Minibinder variants against an alphaproteobacterial virulence factor domain-containing protein

The target, a virulence factor domain-containing protein from Alphaproteobacteria: MANLITLYWRDIPAQVIAERGRGRNREQAKIELPKRFSIAIDAAAMRDGADGTDDYLAEWRRADPVTCGEDLDAEARMHAEKLEHDYPSERVKLLVENGGFQPNN

The starting design, a 73-residue minibinder: MKFSDYSEEEQQKMYEAARNFIFVIFNLEPEDLSEEIIRKRARDVKEKLKKYIDDDNFAEYLVRELKKWLKEQ

The site on the target has a helical part, including Asp42, Met46, Thr53, Asp54, Tyr56, Leu57 and Ala58, and strands bearing Ile17, Glu19, Gln28, Trp60 and Arg62. A target loop adds Arg24 and Arg26. All structures and binding effects described here, however plausible, are predictions and not measurements. Each trial changes the best design so far, and its changes carry forward only if it ranks higher.

Trial 1 makes p.Asp32Tyr in a binder loop. The starting design cannot be placed reliably on the target, so its contacts are unknown. When this change is introduced, predicted binding declines. The variant has no reliable placement either, leaving the decline unexplained.

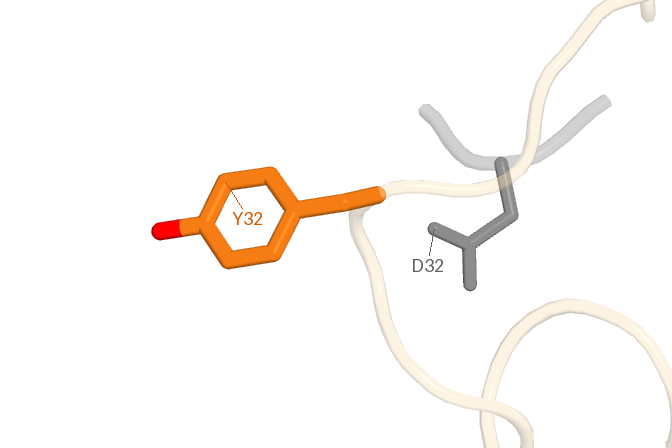
The p.Asp32Tyr site, with the old binder laid onto the new pose, the old side chain gray and the new one orange; target residues, blue in close-ups, are too distant to draw. Throughout, dashed lines are the polar contacts of just the one model drawn; the text goes by what most predictions agree on, which may be fewer bonds.

Trial 2 combines p.Asn20Met in the binder's first helix with p.Leu28Trp in the following loop. Applied to this binder, the pair is predicted to be detrimental to binding. The pose remains uncertain, and the two effects cannot be separated.

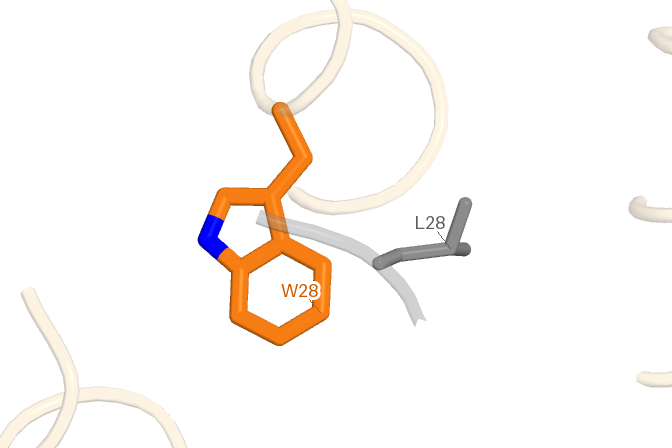
The p.Leu28Trp site, with the old binder laid onto the new pose and no target residue near enough to draw.

Trial 3, p.Glu29Leu, removes a negative charge from that loop. This variant's engagement with the target likely fades. Again there are no dependable contacts to explain why.

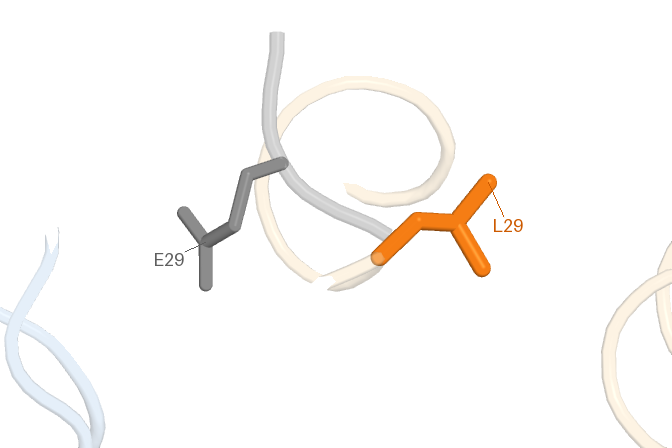
The p.Glu29Leu site, with the old binder overlaid on the new pose and no target residue within drawing range.

Trial 4, p.Phe26Trp, enlarges an aromatic residue in the first helix. With this change, predicted binding holds about steady, and the starting design stays. The tryptophan only grazes target Lys30, probably too lightly to matter.

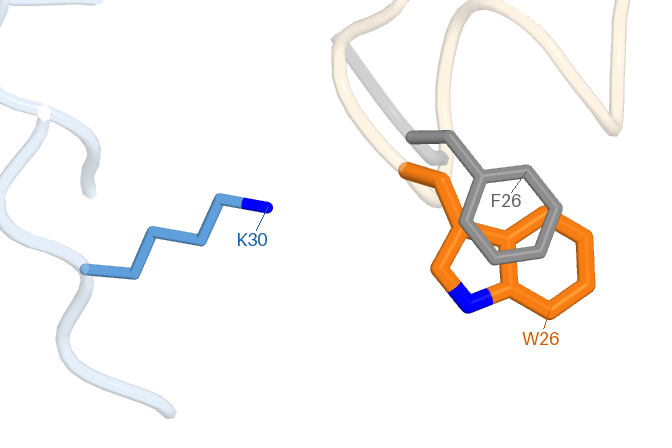
The p.Phe26Trp change with target Lys30.

Trial 5 makes p.Ile53His in the loop after the binder's second helix. The change is predicted to be beneficial and is kept. The binder can now be placed on the target, but the histidine makes no lasting contact with it, so the cause of the gain is unclear.

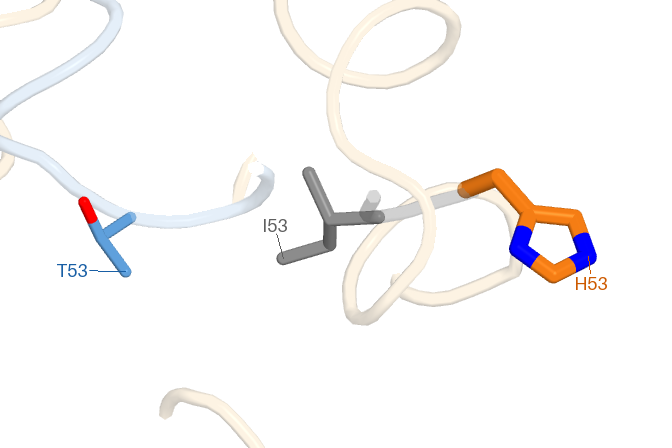
The p.Ile53His change with target Thr53.

Trial 6, p.Lys51Arg, replaces a loop lysine that brushes target Gly52. The variant's engagement likely remains steady, and it is not kept. Arginine retains the charge and the same glancing contact, which may be why little changes.

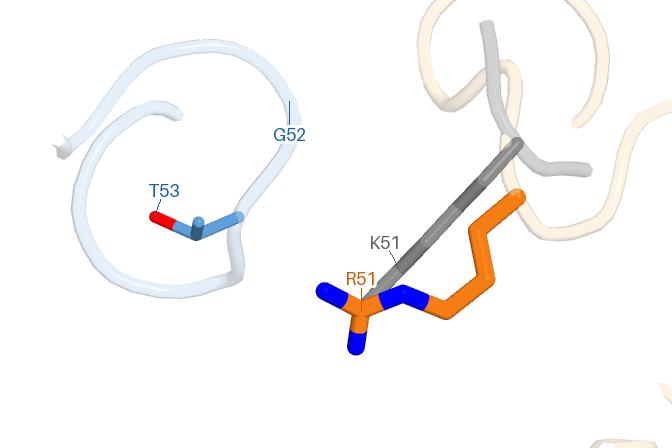
The p.Lys51Arg change with target Gly52 and Thr53.

Trial 7 pairs p.Glu10Lys with p.Ile25Val in the first helix. The glutamate has no stable target partner, while the isoleucine rests against target Trp60. When both changes enter the best design so far, modelled binding improves, and both carry forward. The lysine forms a salt bridge with target Asp54, and the valine still meets target Trp60. Offering a positive charge to an acidic residue plausibly helps, though neither change is tested alone.

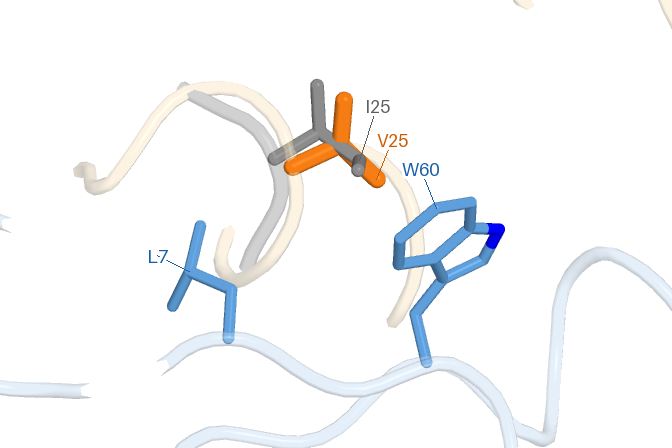
The p.Ile25Val change with target Leu7 and Trp60.

Trial 8, p.Ala17Gly, removes a first-helix methyl group nestled against target Asp54, Leu57 and Ala58. It is predicted to be neutral for binding and is not kept. Glycine only skims those residues, and binder Met14 loses its packing with target Asp54. A new hydrogen bond from binder Lys48 to target Tyr56 may compensate.

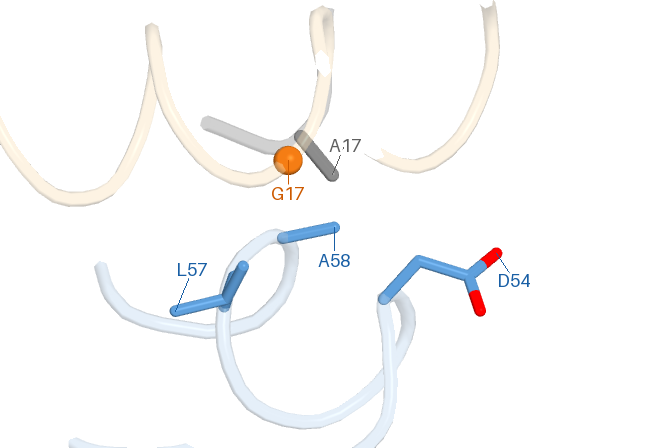
The p.Ala17Gly change with target Asp54, Leu57 and Ala58.

Trial 9, p.Met14Leu, replaces the first-helix methionine lying against target Asp54. Engagement likely intensifies, and the change is kept. Leucine touches target Asp54 and Leu57 only lightly, and binder Ala17 loses its packing with that aspartate. However, binder Leu49 now meets target Tyr56, and binder Glu31 gains a backbone hydrogen bond with target Arg24. The benefit may come from how the whole binder settles.

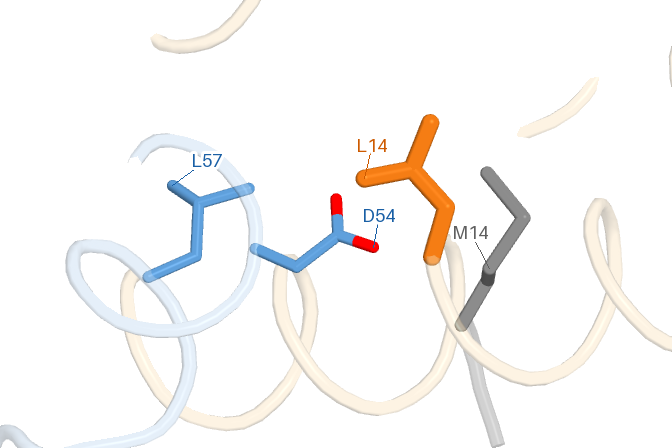
The p.Met14Leu change with target Asp54 and Leu57.

Trial 10, p.Glu31Asp, shortens the loop residue bonded to target Arg24. When it is introduced, computed binding declines. That bond survives and the first helix gains contacts with target Asp54, but binder Leu28 loses its backbone hydrogen bond with target Arg62, and binder Leu49 leaves target Tyr56. These losses may outweigh the gains.

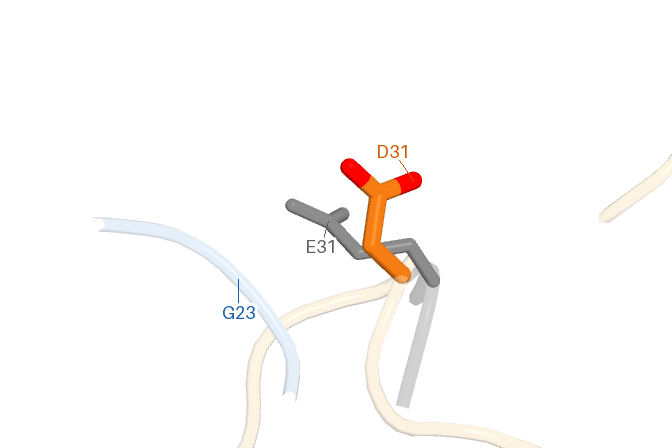
The p.Glu31Asp change with target Gly23.

Trial 11, p.Ala17Trp, replaces the alanine sitting against target Leu57 and Ala58. Applied to this binder, it is predicted to be severely detrimental. No reliable pose remains, probably because the binder's helix passes too close to the target here to fit an indole ring.

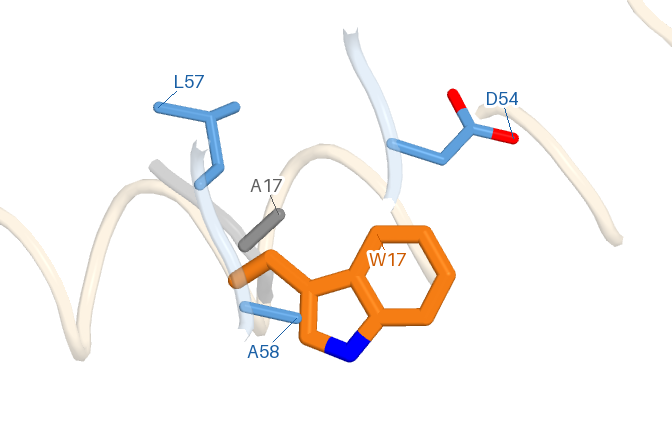
The p.Ala17Trp change with target Asp54, Leu57 and Ala58.

Trial 12, p.Leu28Tyr, alters the loop residue with a backbone hydrogen bond to target Arg62. The variant's engagement likely fades. That bond persists, but binder Glu31 loses its bond to target Arg24 and binder Leu49 its packing with target Tyr56. The larger ring may shift how the binder sits.

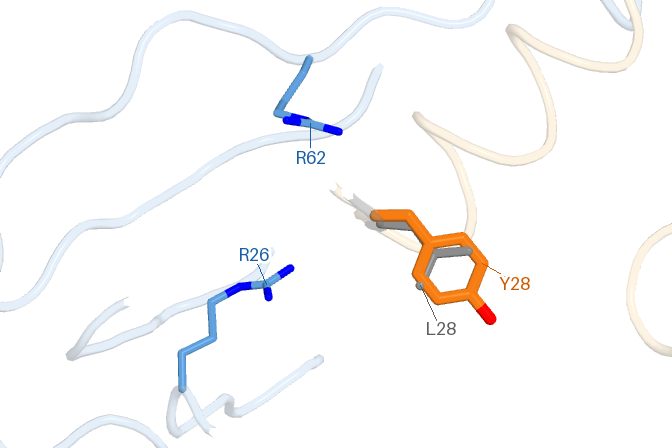
The p.Leu28Tyr change with target Arg26 and Arg62.

Trial 13 combines p.Ser34Thr and p.His53Ile, at loop positions without persistent target contacts. When the pair is introduced, predicted binding declines. The threonine leans on target Arg24, while the isoleucine finds no steady partner. The first helix gains packing with target Asp54 and Ala58, but binder Phe21 and Leu49 both lose theirs with target Tyr56. That loss may be the cost, though it cannot be assigned to either change.

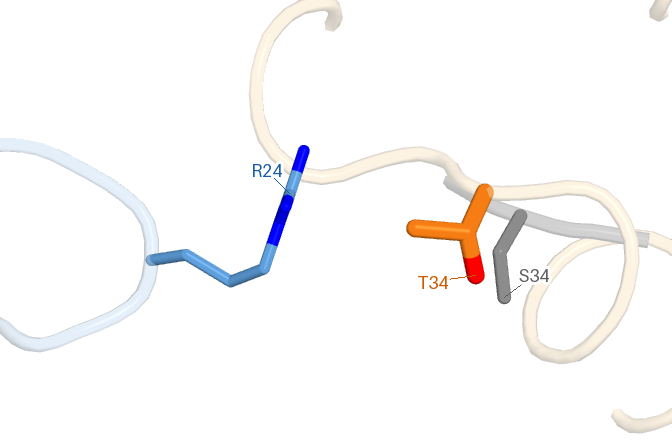
The p.Ser34Thr change with target Arg24.

Trial 14 pairs p.Asn20Arg with p.Leu28Lys. The asparagine hydrogen-bonds to the target backbone at Leu57, Ala58 and Trp60, and the leucine has its backbone bond with target Arg62. Together the changes are predicted to be highly detrimental, and the binder can no longer be placed reliably. A long arginine probably cannot reproduce the short amide's bonds, and the lysine may be repelled by the target's arginines.

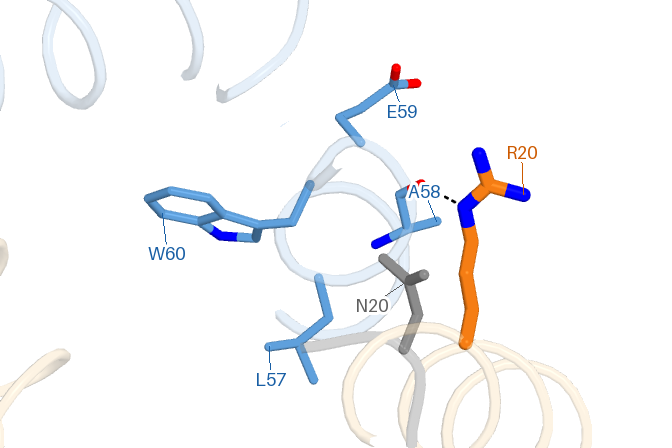
The p.Asn20Arg change with target Leu57, Ala58, Glu59 and Trp60.

Trial 15, p.Glu29Asp, shortens a loop glutamate that just reaches target Arg26. Engagement likely fades, even though the aspartate forms salt bridges with target Arg26 and Arg62. Binder Glu31 loses its bond to target Arg24, and binder Leu49 parts from target Tyr56. Salt bridges compete with water and may not repay those losses.

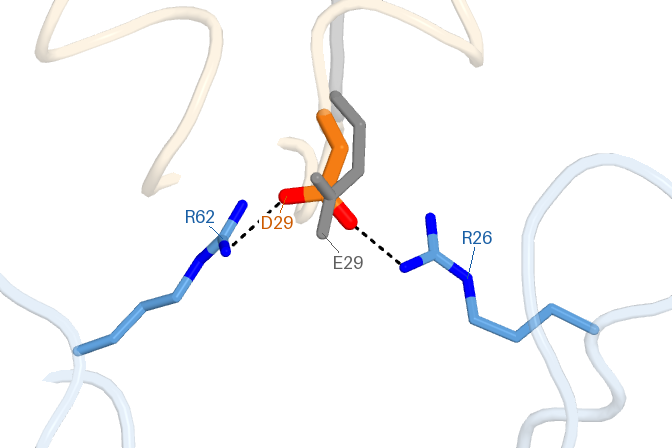
The p.Glu29Asp change with target Arg26 and Arg62.

Trial 16 combines p.Ala17Gly and p.His53Ile. The alanine lies against target Leu57 and Ala58, while the histidine has no lasting target contact. When both changes enter the best design so far, predicted binding improves, and both are kept. Glycine skims the same target residues, and isoleucine grazes target Thr53. Binder Tyr52 gains packing with target Met46 and Gly49, as does binder Lys10 with target Asp54, although binder Leu28 loses its bond to target Arg62. A closer fit to the target's helical part may explain the gain. Neither change is isolated in this background, and their earlier results suggest that context matters.

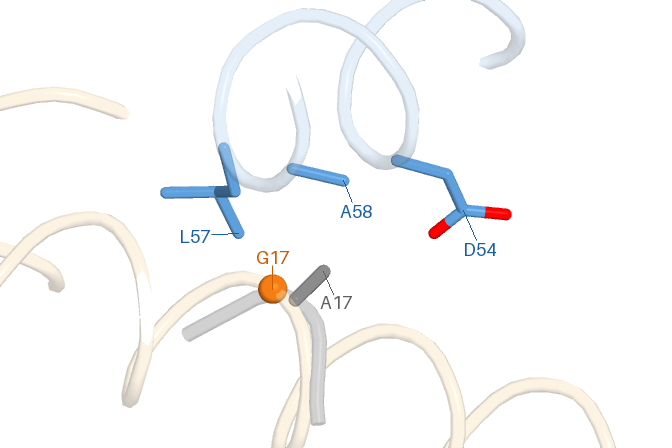
The p.Ala17Gly change with target Asp54, Leu57 and Ala58.

Trial 17 pairs p.Lys13Arg in the first helix with p.Leu49Ala in the second. The lysine brushes target Asp54, and the leucine fits against target Thr53, Tyr56 and Leu57. This variant's engagement likely fades sharply. The arginine has no steady partner, and the alanine scarcely reaches target Leu57. Binder Val45, Tyr52 and Phe58 gain contacts on this patch, but binder Phe21 loses its hold on target Tyr56. Losing the leucine's nonpolar bulk is a plausible cause, though the arginine may contribute.

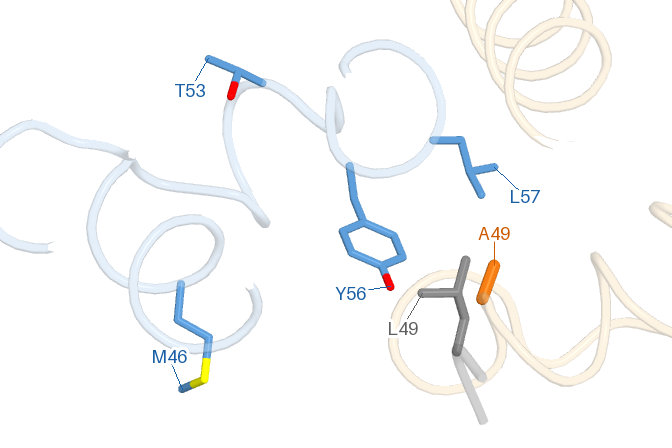
The p.Leu49Ala change with target Met46, Thr53, Tyr56 and Leu57.

Trial 18 combines p.Leu14Val and p.Leu49Met. Binder Leu14 lightly touches target Thr53, Asp54 and Leu57, and binder Leu49 covers the patch just described. The pair is predicted to be strongly detrimental. Methionine keeps the leucine's partners and valine makes only faint contacts, while binder Tyr52 loses its packing with target Gly49 and Ala50. Valine's poorer fit to helices or methionine's flexibility could be responsible, but the contacts hardly explain so large a drop.

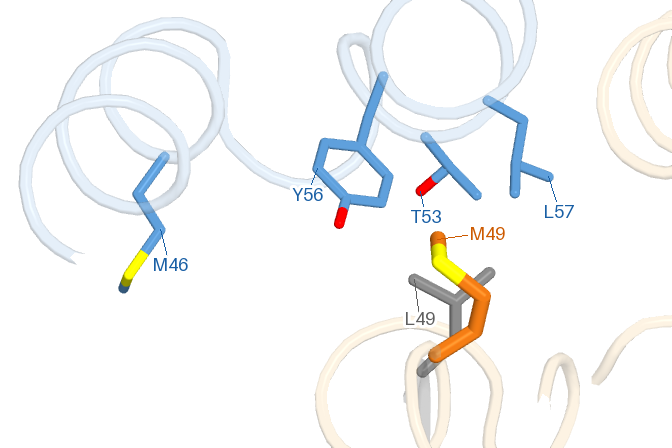
The p.Leu49Met change with target Met46, Thr53, Tyr56 and Leu57.

Trial 19 makes p.Phe21Leu and p.Val25Glu in the first helix. The phenylalanine lies against target Tyr56, Leu57 and Trp60, and the valine against the same tryptophan. When both changes are introduced, modelled binding declines steeply, and no dependable pose remains. Removing an aromatic ring while putting a charge on a nonpolar surface probably disrupts the interface core, though each change's share is unknown.

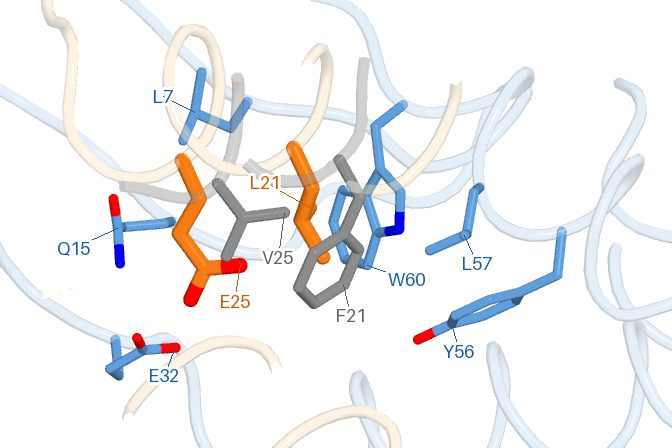
The p.Phe21Leu and p.Val25Glu changes with target Leu7, Gln15, Glu32, Tyr56, Leu57 and Trp60.

The best design overall comes from trial 16. It carries p.Glu10Lys, p.Met14Leu, p.Ala17Gly and p.Ile25Val, with position 53 back to isoleucine. It ranks far above the start in predicted binding, with a confidently modelled interface. Its sequence is: MKFSDYSEEKQQKLYEGARNFIFVVFNLEPEDLSEEIIRKRARDVKEKLKKYIDDDNFAEYLVRELKKWLKEQ

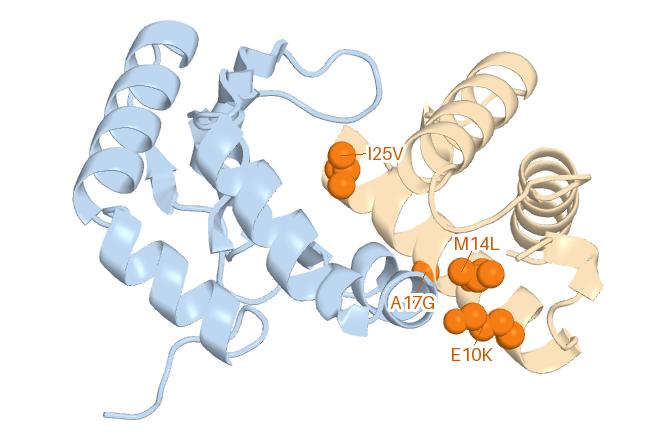
The final complex, with the target pale blue, the binder pale orange and side chains that differ from the start as orange spheres.

The predictions favor a binder that covers target Tyr56, Leu57 and Trp60 with nonpolar side chains: an aromatic ring at binder position 21, compact valines at 24 and 25, and leucine at 49. Binder Tyr52 extends this surface toward target Met46. Along the binder's first helix, they favor a short amide at 20 to bond with the target backbone, glycine or alanine at 17, and leucine at 14.

Around this core, the favored model pairs binder Lys10 and Lys48 with target Asp54 and Asp42, and binder Glu29 and Asp32 with target Arg62 and Arg26, respectively. Binder Asn27, never varied, hydrogen-bonds to target Glu19, Gln28 and Arg62. The predictions argue against bulk at binder position 17, aromatic rings at 28, shorter acids at 29 or 31, and nonpolar or aromatic replacements for the acids at 29 and 32. On the evidence of paired changes only, they also disfavor replacing binder Asn20, Phe21 or Leu49, or putting a charge at position 25.